# Reading a minibinder interface through its mutants

The target is a bacterial NADH dehydrogenase.

Target sequence: MRFNDFYQNLRKSAEEAIKNKRENGKIRAVLGYSICSVSVGANEVLRSMQEVLVEADIDNVILETTGCIGLCSKEPLLDIYMPNGERYTYQLVTPSKARAIVISHSLYGEPMEEWLLKM

Starting minibinder: SNDLIEEAVVEFVEGLKSLTAEEVLDSLIEKYKDEDIRKRLIGAKKIFSNSPNMRKLKASSPKALKIWGISLESVLQAV

The two are predicted to dock like this:
């Protein structure tokens, strides 16, 4: 599948998700943002995600923050909520990992399985 | 180092004009002798192998090539 076809398929997938879940046409990228996560780089992770949305012209992702969820040793944590209801949680996220994660979900529709939270 | 990562990304983007991402990564892994960049390239190949779209995608537009470059650079820096 060529990259232009990938973009067109992504738009069609997003439109179908809206049809099935009327409020959620976009991917939600939710970063754990607490004193603990900031101390291990959450500010830099957030900035990196903001930058990649501009660099890659990504318009189907909403960036959000949330408080501590009780997994401080796994921070920074990043949750990806797909319009189809799938949820992926990533652990020990760095700025570089966050950029790749956002690209993979938003443009390729694929999780970065290697970096998922391991429980 | 960052210099080798940047060089590998430039070569990757150029190779994508005629080869699949998997083919280009295999070529780069054979080309580079530096232990660190080889380890990073092997890690990137492992990560991308879980994606059928990435293994077989040929990027033919300038925008697609840019996106692939950002993706590989991000992964090489992350591993």
């Amino acid at each position: 599948m060529r990259f232009n076809d990938f973009y067109q398929n992504l738009r069609k997938s997003a439109e179908e998700a809206i049809k099935n879940k009327r409020e959620n046409g976009k991917i939600r990228a939710v970063l754990g943002y607490s004193i603990c996560s900031v101390s291990v780089g959450a500010n830099e992770v957030l900035r990196s995600m903001q930058e990649v949305l501009v660099e890659a012209d990504i318009d189907n992702v909403i960036l959000e923050t949330t408080g501590c969820i009780g997994l401080c040793s796994k921070e920074p944590l990043l949750d990806i909520y797909m319009p189809n209801g799938e949820r992926y949680t990533y652990q020990l996220v760095t700025p570089s990992k966050a950029r790749a994660i956002v690209i993979s979900h938003s443009l390729y529709g694929e999780p970065m399985e290697e970096w998922l939270l391991k429980m | 180092s960052n210099d080798l990562i940047e060089e590998a990304v430039v070569e990757f983007v150029e190779g994508l004009k005629s080869l699949t991402a998997e083919e280009v990564l295999d070529s780069l892994i054979e080309k580079y002798k530096d232990e660190d960049i080889r380890k990073r390239l092997i890690g990137a190949k492992k990560i991308f192998s879980n994606s059928p779209n990435m293994r077989k995608l040929k990027a033919s537009s300038p925008k697609a090539l840019k996106i692939w470059g950002i993706s590989l650079e991000s992964v090489l820096q992350a591993v």

All structures and binding effects here are model predictions, and experiments might show something different.

## Helices 3 and 4 and the loop between them

What happens to the starting design, our baseline, with A64->Y in binder helix 4? Computed binding holds steady. The alanine has no lasting contact with the target, and even the much larger tyrosine only grazes target L107.

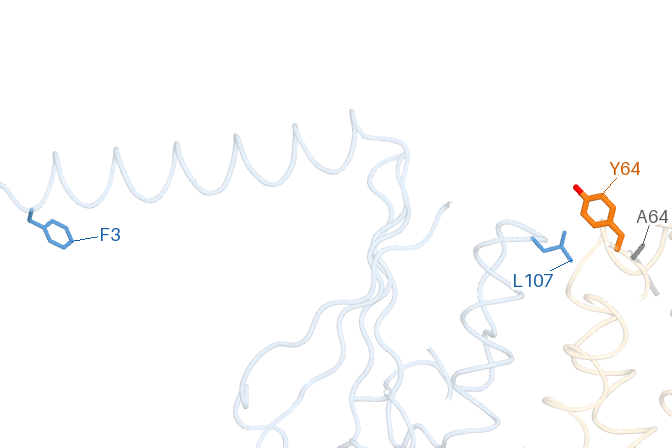
A64->Y near target F3 and L107, with the old side chain gray, the new one orange and target residues blue. Dashes in these pictures mark polar contacts in a single prediction; the text counts only contacts that most of the models share.

Does G43->F, in helix 3, make a difference? Computed binding stays about level. The ring reaches target W115, where glycine has no steady partner, so an added contact need not bring a gain.

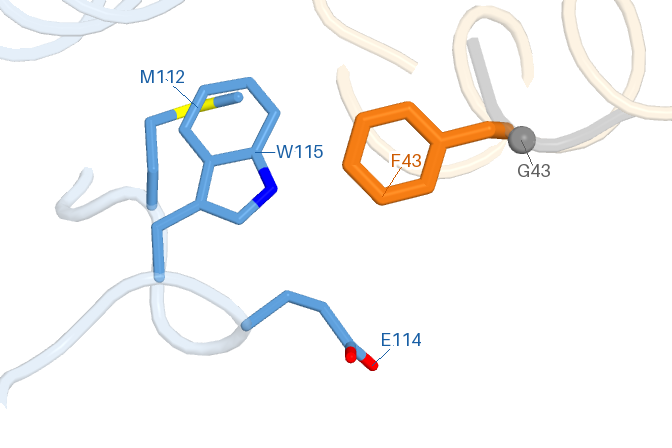
G43->F near target M112, E114 and W115, with the old binder laid onto the new pose.

What about I67->T, in helix 4? Computed binding hardly moves. Like isoleucine, threonine rests against target L107, and it also meets target A56. Its similarly branched shape may preserve enough of the packing.

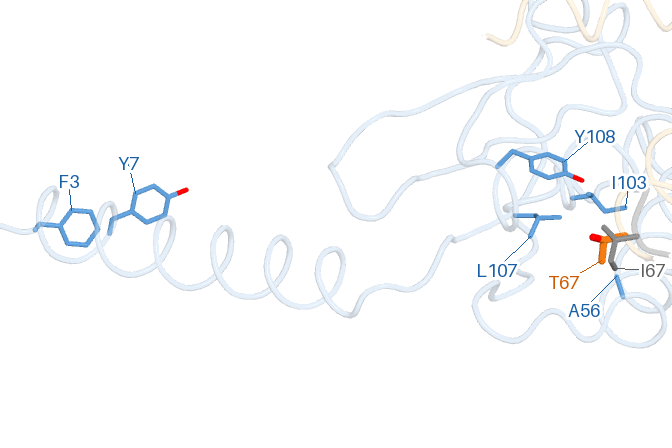
I67->T among target A56, I103, L107 and Y108.

How does the binder's loop respond to L57->Y? There is no real change in computed binding. Neither side chain holds a steady contact with the target here, which probably explains the indifference.

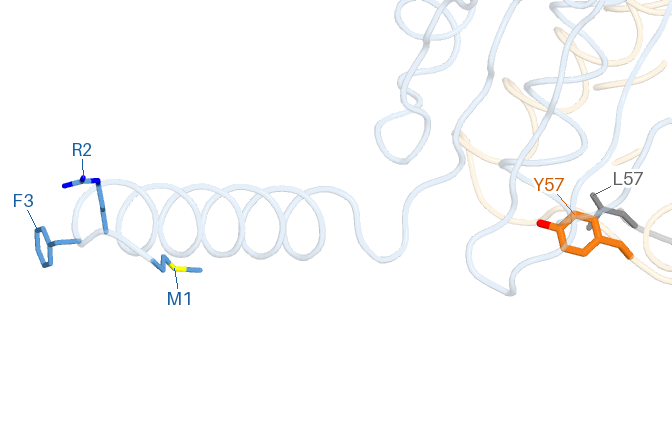
L57->Y near target M1, R2 and F3.

Suppose one positive side chain replaces another in helix 4, with K63->R? Computed binding is much the same. Lysine's salt bridge to target D57 gives way to hydrogen bonds with the backbone of target A56 and D57, perhaps an even trade. The starting design remains the baseline.

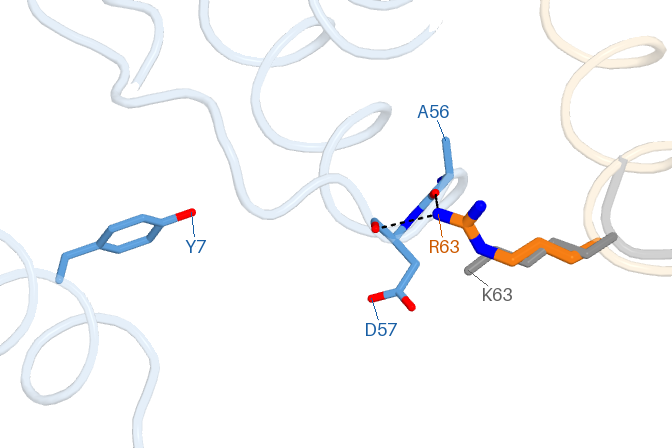
K63->R beside target A56 and D57.

## The middle of helix 4 and the neighboring loop

What does S71->F do in helix 4? Computed binding goes up sharply, and this mutant becomes the baseline. Serine lies against target I103, whereas phenylalanine spreads across target A100, I103, Y108 and M112. The likely reason for the gain is that a broad nonpolar ring buries a hydrophobic patch that serine leaves poorly covered. In the loop, binder S51 and the backbone of N53 also gain hydrogen bonds to target E110.

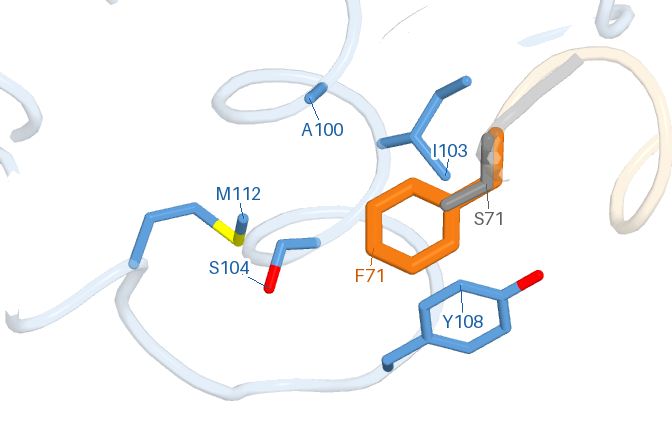
S71->F among target A100, I103, S104, Y108 and M112.

With binder F71 in place, what follows from S51->Y in the loop? Computed binding is essentially unchanged. Serine's hydrogen bond to target E110 is replaced by packing along target E110, P111 and M112, with hydrogen bonds to the latter two's backbone. But binder N53 loses contacts with target Y108 and E110, which may cancel any benefit.

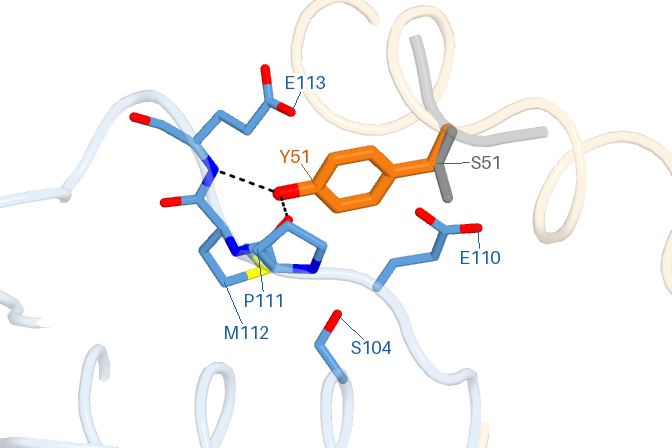
S51->Y alongside target E110, P111 and M112.

How does I70->N, in helix 4, fare? Computed binding goes down steeply. Isoleucine presses against target E55 and I103, while asparagine scarcely reaches either. The two side chains are similar in size, so the loss suggests that this position needs a nonpolar surface.

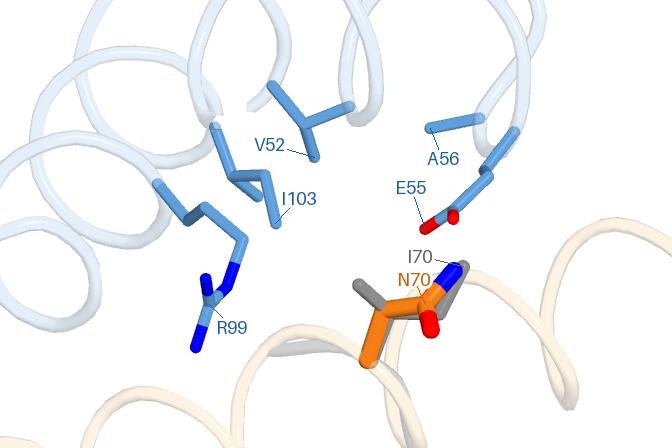
I70->N near target V52, E55 and I103.

## Along helix 4

What if F71->K and A78->E put two charges into helix 4? Computed binding goes far down. Lysine keeps target I103 and Y108, hydrogen-bonds to target S104 and forms a salt bridge with target E110, but loses the ring's packing against A100 and M112. Glutamate keeps alanine's partners, target S96, K97 and W115, and adds T94. Elsewhere, binder K46 loses its salt bridge to target E114. Partly burying charges may cost more than the new bonds repay, though neither edit is tested alone.

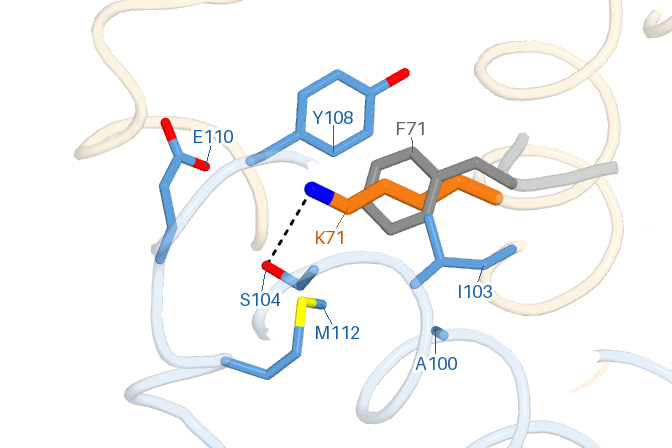
F71->K among target I103, S104, Y108 and E110.

And Q77->S with A78->W, at the end of that helix? Down goes computed binding, by a wide margin. Glutamine only brushes target S96, and serine hydrogen-bonds to it through its own backbone. Tryptophan retains target K97 and W115 but loses alanine's contact with S96. It may be too bulky to sit as closely, but the pair leaves the cause open.

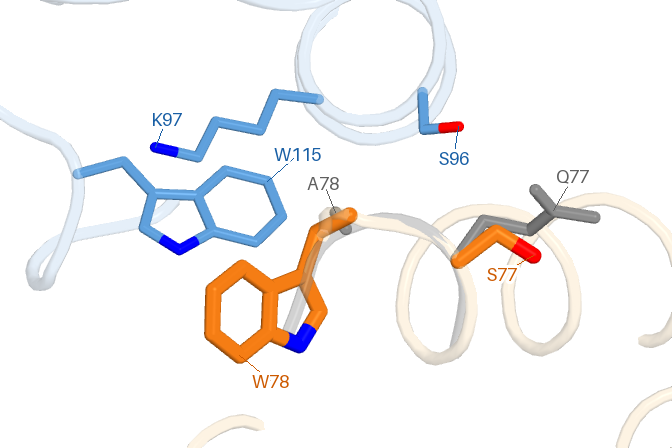
Q77->S and A78->W beside target S96, K97 and W115.

Does reversing a charge in helix 4 with K66->E matter? Computed binding barely shifts. Lysine's hydrogen bond to the backbone of target E55 disappears, and glutamate only skims that residue. Binder K63 picks up a bond to the same backbone, possibly compensating.

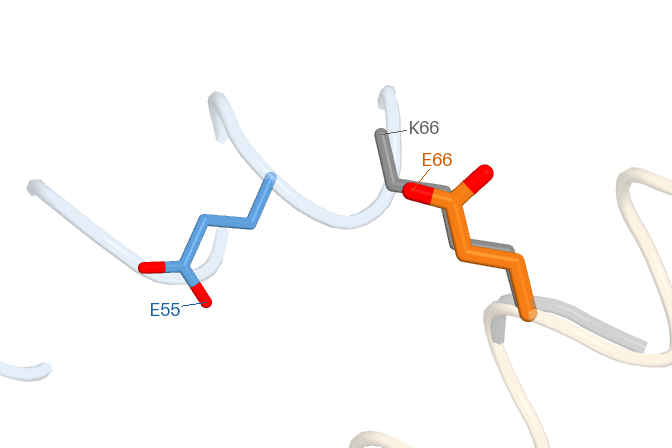
K66->E next to target E55.

## The loop and helix 4 together

What comes of pairing S51->V in the loop with F71->H? Computed binding goes down heavily. Valine trades serine's hydrogen bond to target E110 for contact with target Y108, and binder N53 loses its hydrogen bonds to both. Histidine covers much of phenylalanine's patch but misses target M112. The smaller, more polar ring, the disturbed loop or both could be responsible.

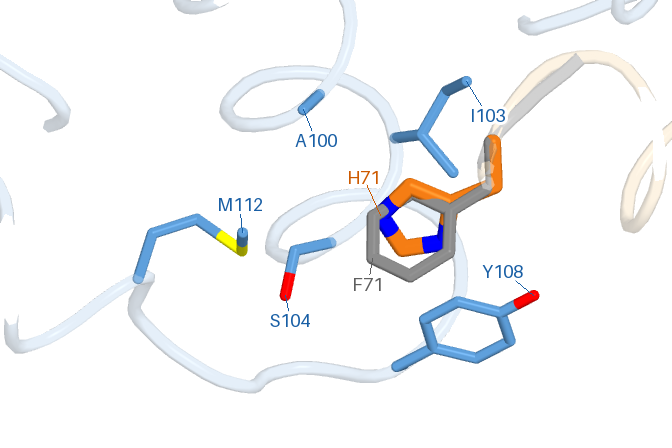
F71->H among target A100, I103, S104, Y108 and M112.

Is the loop sensitive to P52->R? Computed binding remains about where it is. Proline lightly touches target E110, while arginine, which has the backbone NH that proline lacks, makes a backbone hydrogen bond to it without evident benefit.

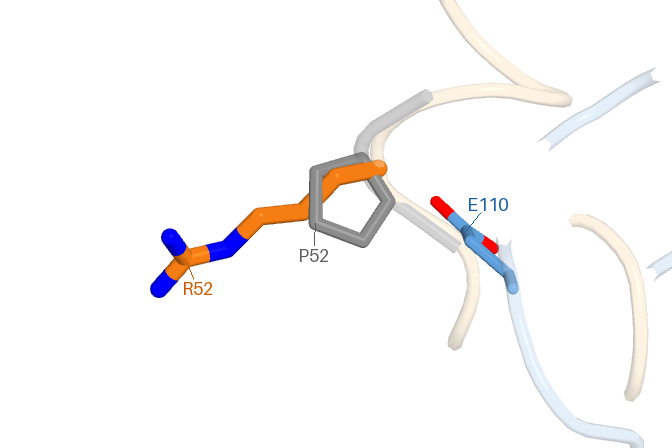
P52->R next to target E110.

What happens when K66->A shortens a side chain in helix 4? Computed binding again holds level. Alanine gives up the hydrogen bond to the backbone of target E55 and makes no steady contact. Together with K66->E, this suggests that the lysine is dispensable.

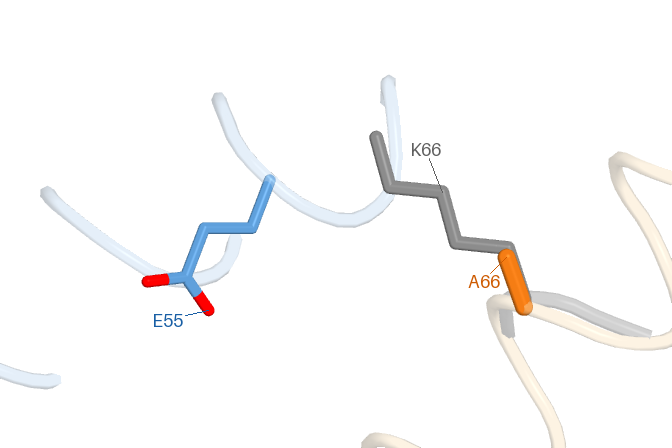
K66->A next to target E55.

How about two aspartates, N53->D in the loop and F71->D in helix 4? This mutant sends computed binding far down. In the baseline, binder N53 hydrogen-bonds to target E110 and the backbone of Y108, while F71 covers the hydrophobic patch. The mutant cannot be placed reliably on the target, so its contacts are unknown. Repulsion from target E110 and loss of the ring are plausible guesses.

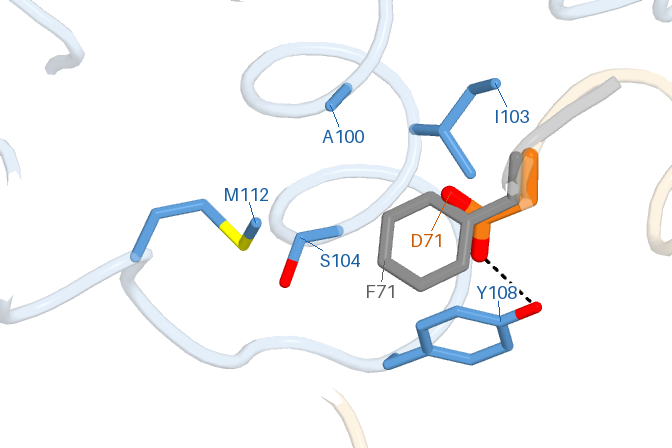
F71->D with target A100, I103, Y108 and M112.

What do Q77->M and A78->M do at the helix end? Computed binding goes down a long way. Binder position 77 still only grazes target S96, while methionine at 78 keeps target K97 and W115 but loses S96. The echo of the tryptophan mutant points toward crowding at 78, without proving it.

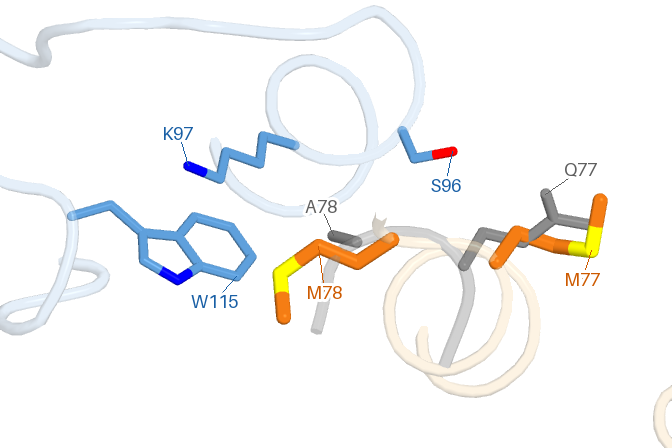
Q77->M and A78->M beside target S96, K97 and W115.

Where does M54->L in the loop, with S74->N in helix 4, take us? Computed binding goes up, and both edits join F71 in the new baseline. Leucine keeps methionine's contact with target Y108 and exchanges target S104 for E110. Asparagine keeps serine's hydrogen bond to target R99 and packs against target S96 and R99 instead of A100. Binder I47 also reaches target E114 and W115. The whole face may sit more snugly, but the credit belongs to the pair.

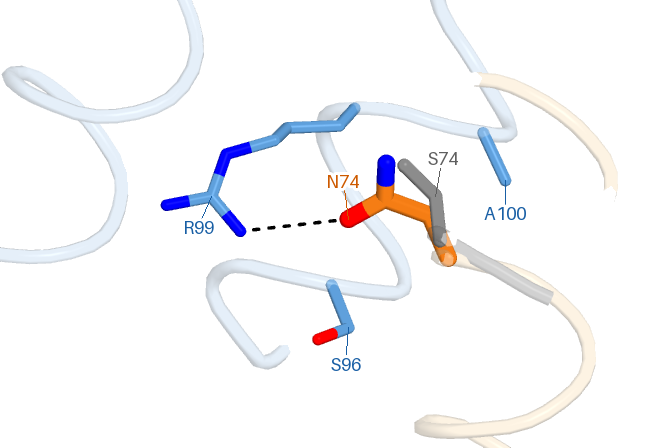
S74->N near target S96, R99 and A100.

On this baseline, what is the effect of S51->Q with A78->G? Computed binding shows little change. Glutamine lies against target E110, as serine now does, and adds a hydrogen bond to the backbone of target P111. Glycine only skims alanine's partners, target S96, K97 and W115. The effects may each be small, or may offset one another.

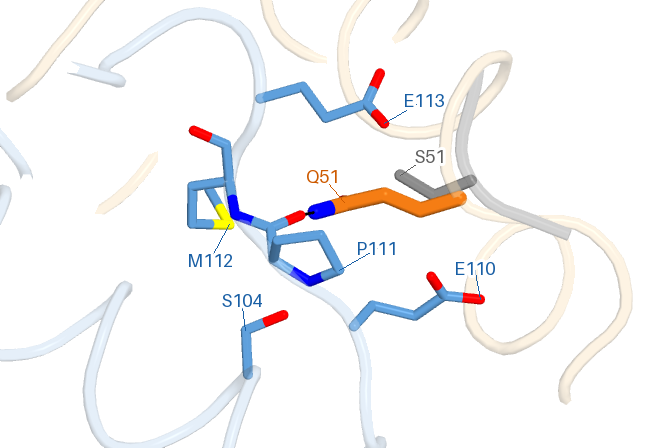
S51->Q alongside target E110, P111 and M112.

Does L57->I in the loop, with Q77->R in helix 4, shift the balance? Computed binding stays roughly even, so the baseline stands. Leucine now contacts target Y108, and isoleucine does likewise. Arginine loses the hydrogen bond that glutamine makes to target S96 in this baseline, suggesting that the bond is not essential.

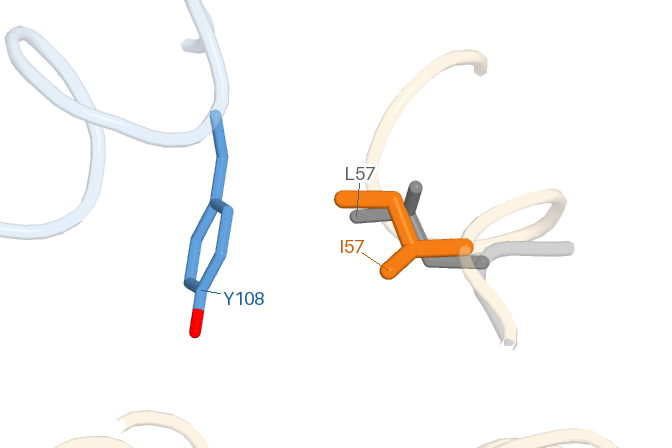
L57->I beside target Y108.

## The whole interface

The best design overall carries M54->L, S71->F and S74->N, and its computed binding is far above that of the start.

Its sequence: SNDLIEEAVVEFVEGLKSLTAEEVLDSLIEKYKDEDIRKRLIGAKKIFSNSPNLRKLKASSPKALKIWGIFLENVLQAV

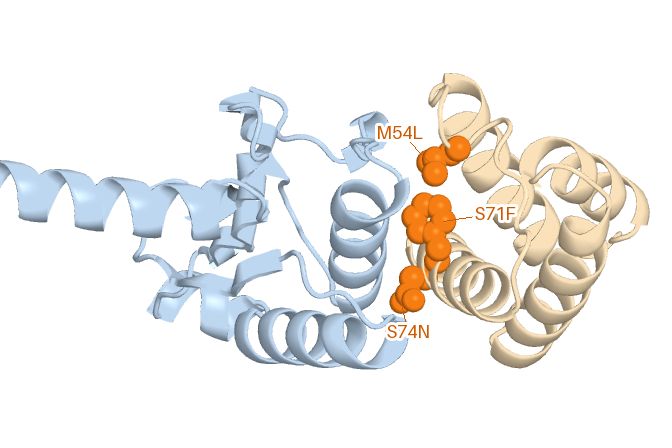
The final complex, with the target pale blue, the binder pale orange and the side chains that differ from the start as orange spheres.

So what does this target want from a binder? Above all, the predictions favor nonpolar packing from helix 4: phenylalanine at binder position 71, over target A100, I103, Y108 and M112, and isoleucine at 70, against target E55 and I103. Single edits support both choices.

Around that core, they favor leucine at binder position 54, against target Y108, together with asparagine at 74, hydrogen-bonded to target R99. A small residue at binder position 78 appears to suit target S96, K97 and W115, and the hydrogen bonds from binder N53 look worth keeping, though the evidence for both is indirect. Binder positions 43, 51, 52, 57, 63, 64, 66 and 67 each accept a substitution with little predicted effect.

The predictions argue against a polar side chain such as asparagine at binder position 70. From paired edits, they also disfavor charged or polar replacements for F71 and long or bulky side chains at 78. Extra contacts at the edges earn little computed binding compared with covering the hydrophobic patch around target I103.